Side-chain replacements in a nanobody directed at an Actinobacillus phage tail protein

The target is a phage tail protein from Actinobacillus: MALKTLPWCPQPGYTVEEEPRRKVLNYGNGYQQRIEDGINTLLRKYSVTYKIKNNESAQFRSFMKEHGGVRAFYFKDVALGGELVKVVCTKFPRQAGKTYTIFTCEFEEVV

The starting nanobody, numbered sequentially rather than by an antibody scheme, is: QVQLQESGGGLVQAGGSLRLSCVASGRSISDDMSVWFRQAPGKERKFVAAILLGVTTEAESVKGRFTISRDNAKNTVHLQMNSLKPEDTAVYYCHSQPRYSYDYYWGKGTQVTVSS

All structures and effects on binding described here are computed predictions, not laboratory measurements.

Round 1. Versus the starting design, which serves as the reference until a variant surpasses it, M33Y/Y102H is predicted to bind worse. In the reference, M33 in CDR1 lies against target C9 and V78, while Y102 in CDR3 rests on target T5 and P7 and hydrogen-bonds to the T5 backbone. The variant cannot be placed reliably on the target. A rigid ring at 33 may crowd the site, or histidine at 102 may lack the necessary reach. Neither replacement is kept.

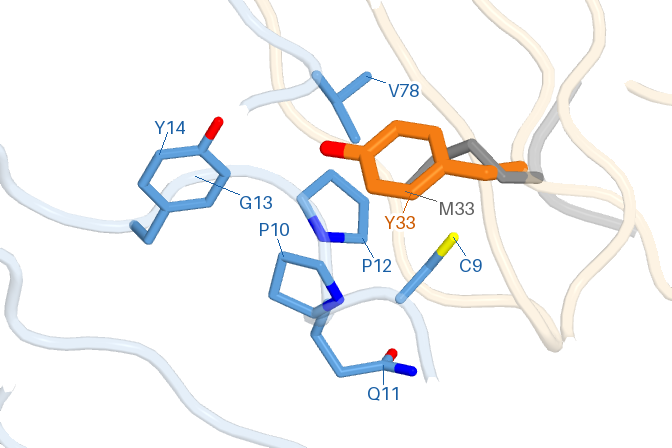
M33Y is shown near target C9, Q11, P12 and V78, with the old side chain gray, the new one orange and target residues blue. The close-ups each come from a single predicted structure, whose polar contacts are dashed; the text follows the consensus of the predictions, so the two can differ.

Round 2. Predicted affinity for the Q97M variant stays about the same. This CDR3 glutamine contacts target C9 and K76, whereas methionine contacts C9 and V78. Trading one neighbor for another appears to bring no net benefit, and the reference retains Q97.

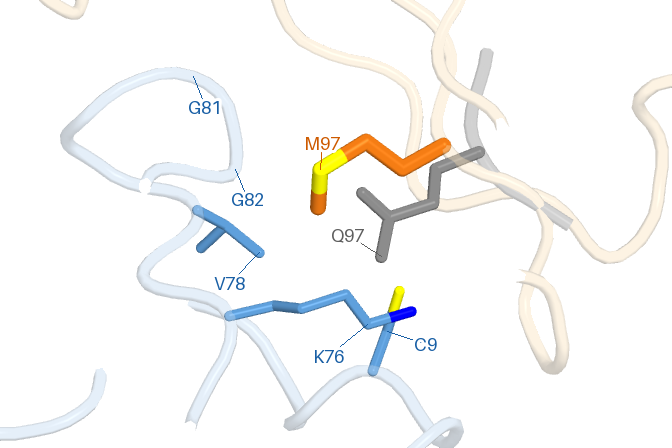
Q97M is shown with target C9, K76, V78, G81 and G82.

Round 3. The effect of L53T/Y100S is to reduce predicted binding sharply. Binder L53 in CDR2 normally lies against target K51 and the target's own Y100, and binder Y100 in CDR3 covers target P7 and W8. No dependable binding mode emerges for the variant. Two small polar side chains probably bury too little surface, although their effects cannot be separated. Both are discarded.

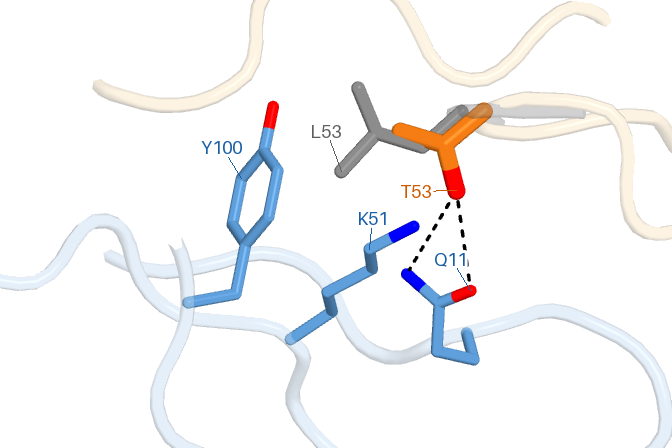
L53T is shown with target Q11, K51 and Y100.

Round 4. Given M33I/R99K, binding is expected to be greatly diminished. Binder M33 contacts target C9 and V78. R99 in CDR3 pairs its backbone with target C9 and forms a salt bridge with target E56, while lying against the like-charged target K53. Lysine preserves the charge and isoleucine the nonpolar character, so shape or reach may matter, but the variant's position is too uncertain to show how. The reference stands.

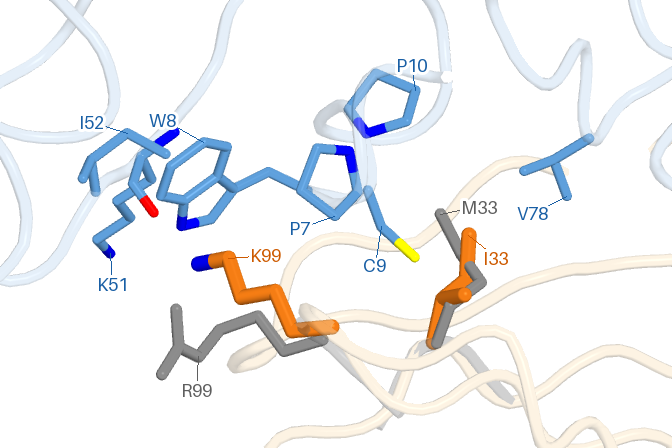
M33I/R99K is overlaid on the earlier design's pose, near target W8, C9, K51 and V78.

Round 5. The R99Y variant's predicted affinity for the target increases. Tyrosine keeps the backbone pairing with target C9 and gives up the salt bridge to target E56 for a hydrogen bond. It also bonds to the backbone of target K53 and fits against target W8, K53 and E56. The gain plausibly comes from adding aromatic packing while removing a positive charge from beside K53. This variant becomes the reference.

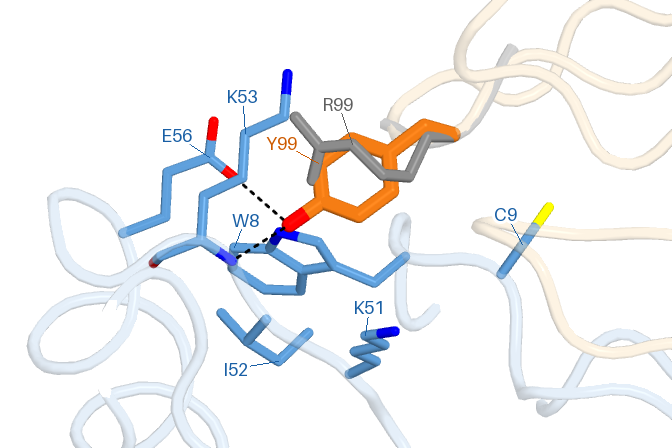
R99Y is shown with target W8, C9, K53 and E56.

Round 6. The replacement set T57N/H95F/S101W underperforms the reference in predicted binding. In CDR2, asparagine meets target P12 and G13 just as threonine does. In CDR3, phenylalanine at 95 makes fuller contact with target G81, and tryptophan at 101 keeps the backbone bond to target P7 without gaining a partner for its large ring. These contacts do not explain the decline, and the set is dropped.

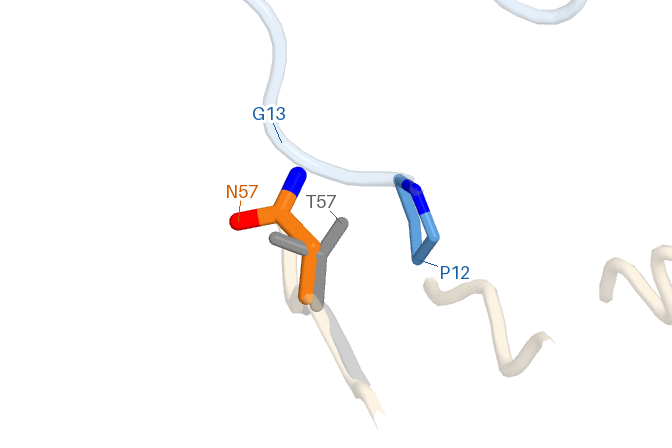
T57N is shown with target P12 and G13.

Round 7. Versus the reference, L53P is predicted to bind far worse. The reference leucine lies against target K51 and Y100, and its backbone hydrogen-bonds to K51. Proline lacks an amide hydrogen and restricts the backbone, so it may distort this part of CDR2. No trustworthy structure of the variant complex is obtained to confirm this, and L53 stays.

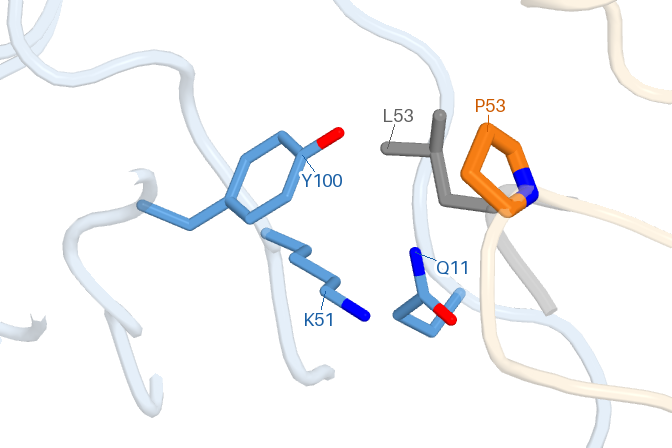
L53P is overlaid on the earlier design's pose, near target Q11, K51 and Y100.

Round 8. Predicted affinity for the L53S variant goes down. Serine only grazes target K51, losing both the backbone bond to it and the packing against target Y100. Neighboring binder L52 also loses contact with target C9. A new contact between binder V35 and target V78 apparently fails to make up for the looser CDR2, and the reference is unchanged.

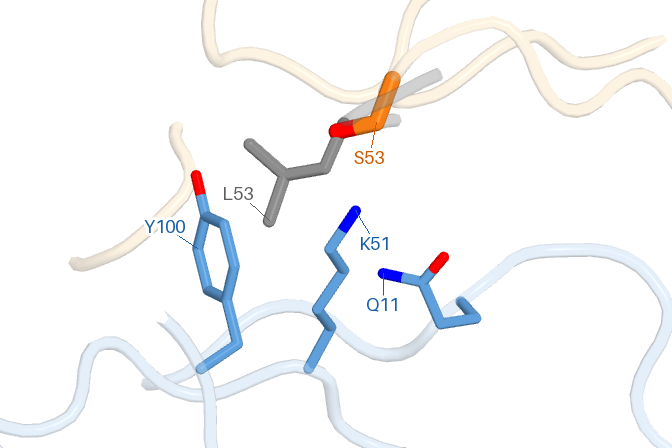
L53S is shown with target Q11, K51 and Y100.

Round 9. The effect of S101G is to boost predicted binding. Both residues pair with the backbone of target P7, but the glycine backbone also bonds to target K76, restoring an interaction present in the starting design and absent after R99Y. Without a side chain, this part of CDR3 may settle more easily against the target. S101G is carried forward alongside R99Y.

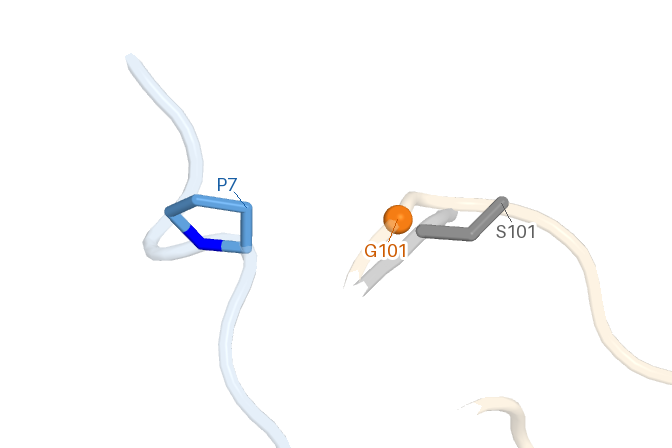
S101G is shown with target P7.

Round 10. Given L52M/Q97M, binding is expected to improve. In CDR2, M52 keeps target C9 and Q11 as neighbors but loses P12. At 97, where glutamine now makes only glancing contacts, methionine nestles among target C9, K76, V78 and G82. Binder H95 also gains a hydrogen bond to the backbone of target G81. Better filling of this patch is a plausible cause, but Q97M alone is neutral in the earlier background of round 2, so neither replacement can take sole credit. Both enter the reference.

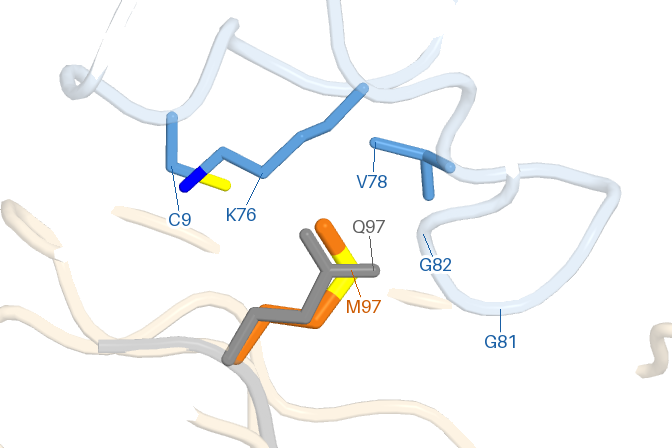
Q97M is shown among target C9, K76, V78, G81 and G82.

Round 11. With L53S applied to the updated reference, predicted affinity for the target is roughly maintained. Serine again gives up the backbone bond and the packing of leucine, merely brushing target Q11 and K51, while binder Y104 gains contact with target K76. Unlike in round 8, binder residue 52 holds on to target C9, which may explain why the same replacement is tolerated here. With no gain, the reference keeps L53.

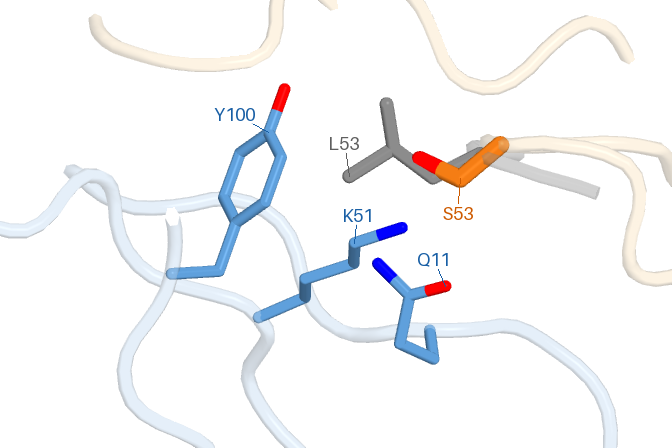
L53S is shown beside target Q11, K51 and Y100.

Round 12. The pair L53Y/G101A falls short of the reference in predicted binding. Tyrosine still contacts target K51 but loses the backbone bond to it and the contact with target Y100. Alanine loses the bond to target K76. Binder H95 and M97 disengage from target G81 and G82, respectively, and these losses seem to outweigh new contacts made by binder M33, V35 and Y104. Neither replacement is adopted.

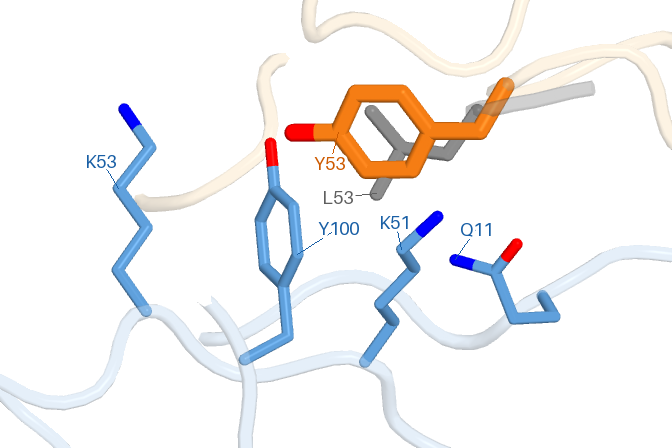
L53Y is shown with target Q11, K51, K53 and Y100.

Round 13. Versus the reference, G101R is predicted to bind far worse. Arginine preserves the backbone pairing with target P7, but the bond to target K76 disappears and nothing takes its place. A long, positive side chain is probably hard to accommodate near that lysine, and the flexibility of glycine is lost as well. G101 stays.

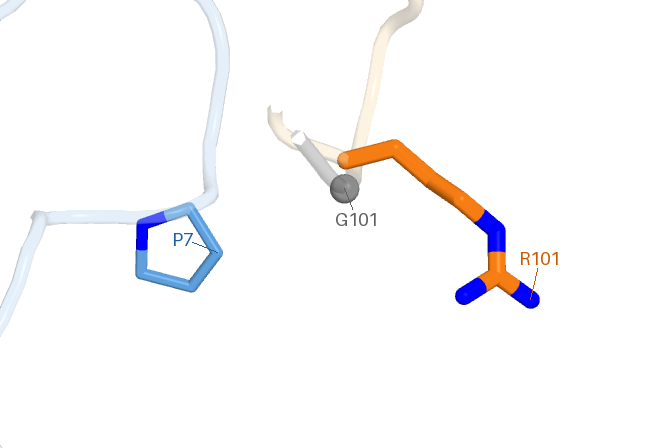
G101R is shown with target P7.

Round 14. Predicted affinity for the Y100I/G101L/Y102V variant goes down. Leucine at 101 reaches target W8, C9, K76 and V78 but forfeits the hydrogen bond to K76. On either side, I100 keeps target W8 while losing P7, and V102 has no lasting contact where tyrosine covers target T5 and P7. Binder F37 and H95 also part from target G81. Extra packing at one position apparently cannot offset such widespread losses, and the reference stands.

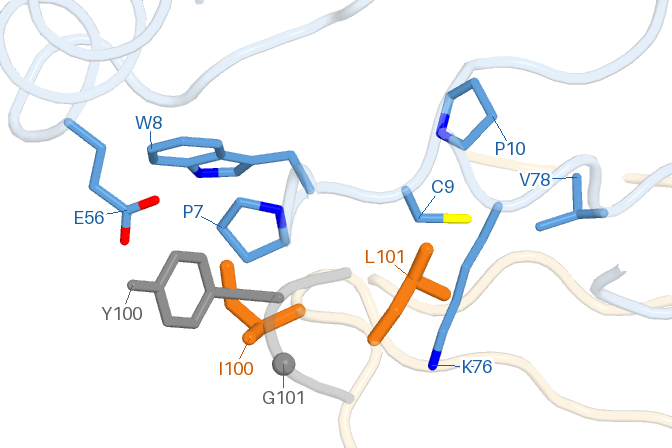
Y100I/G101L is shown with target P7, W8, C9, K76 and V78.

Round 15. The effect of T57S/Y100R/Y104L is to strengthen predicted binding. Arginine at 100 preserves the packing against target P7 and W8, adding a salt bridge to target E56 and a hydrogen bond to target Q59. In CDR3, L104 settles on target G82, where tyrosine only skims G81, and in CDR2, S57 keeps target P12 but loses G13. The new polar bonds are a likely contributor, although no variant isolates them. All three replacements are carried forward.

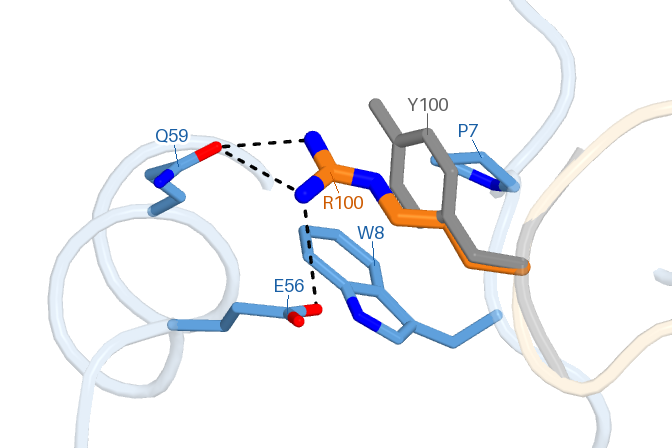
Binder Y100R is shown with target P7, W8, E56 and Q59.

Round 16. Given H95F, binding is expected to be essentially unaltered. Phenylalanine still lies against target G81 but cannot hydrogen-bond to its backbone. Binder M52 gains target P12, while binder F47, A50 and M97 lose target A79, P12 and G82, respectively. The contacts do not show why these losses cost so little. The reference retains H95.

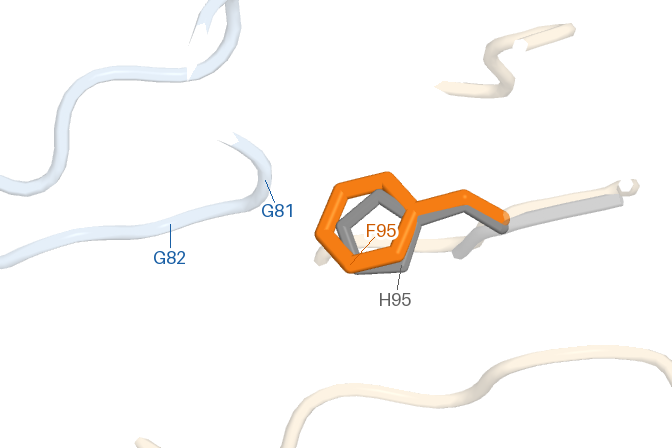
H95F is shown with target G81 and G82.

Round 17. The Y99W/R100D/Y102V variant's predicted affinity for the target decreases steeply. The complex cannot be modelled with confidence, so any explanation rests on the reference contacts. Tryptophan lacks the hydroxyl of Y99, which bonds to target K53 and E56. Aspartate would put a negative charge where R100 pairs with E56, and valine removes the ring that covers target T5 and P7. Any of these could contribute, and none is kept.

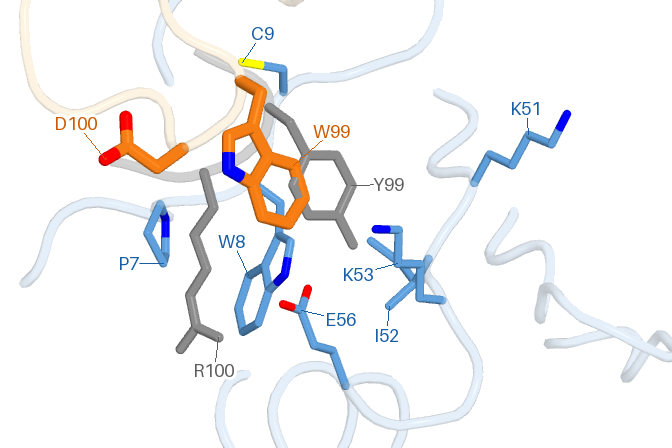
Y99W/R100D is overlaid on the earlier design's pose, near target P7, W8, K53 and E56.

The best design is the reference established in round 15, which carries L52M/T57S/Q97M/R99Y/Y100R/S101G/Y104L. It is predicted to bind far better than the starting nanobody, and its interface is modelled with confidence.

Its sequence is: QVQLQESGGGLVQAGGSLRLSCVASGRSISDDMSVWFRQAPGKERKFVAAIMLGVTSEAESVKGRFTISRDNAKNTVHLQMNSLKPEDTAVYYCHSMPYRGYDLYWGKGTQVTVSS

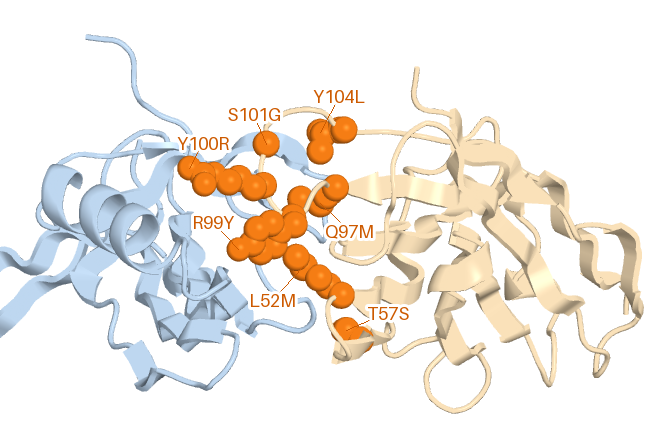
The whole final complex is shown with the target pale blue, the binder pale orange and the side chains that differ from the start as orange spheres.

The predictions favor a binder whose CDR3 residues 99 to 102 run along the target segment from T5 to C9, with backbone bonds from binder 99 to target C9 and from binder 101 to target P7. Tyrosine suits position 99, offering a neutral ring and hydrogen bonds beside target K53 and E56. Positive charge appears better placed at 100, where arginine reaches target E56 and Q59. Glycine does best at 101, and every variant lacking tyrosine at 102 fares worse, though always with other replacements present.

Around this core, the predictions favor mostly nonpolar side chains. Binder methionines 33, 52 and 97 surround target C9, with 33 and 97 also covering V78, while binder F37, F47, L104 and W106 meet the target loop at A79, G81 and G82. Binder D31 supplies a salt bridge to target K53, although its importance is untested. Position 95 accepts histidine or phenylalanine, and leucine is the most dependable choice at 53, where serine is tolerated in only one of two backgrounds.

The clearest choices to avoid are proline at 53 and arginine at 101, each of which causes a large predicted loss on its own. Combinations that enlarge residue 101, replace M33, or put serine or aspartate at binder position 100 are also disfavored, although the share of each replacement remains unresolved.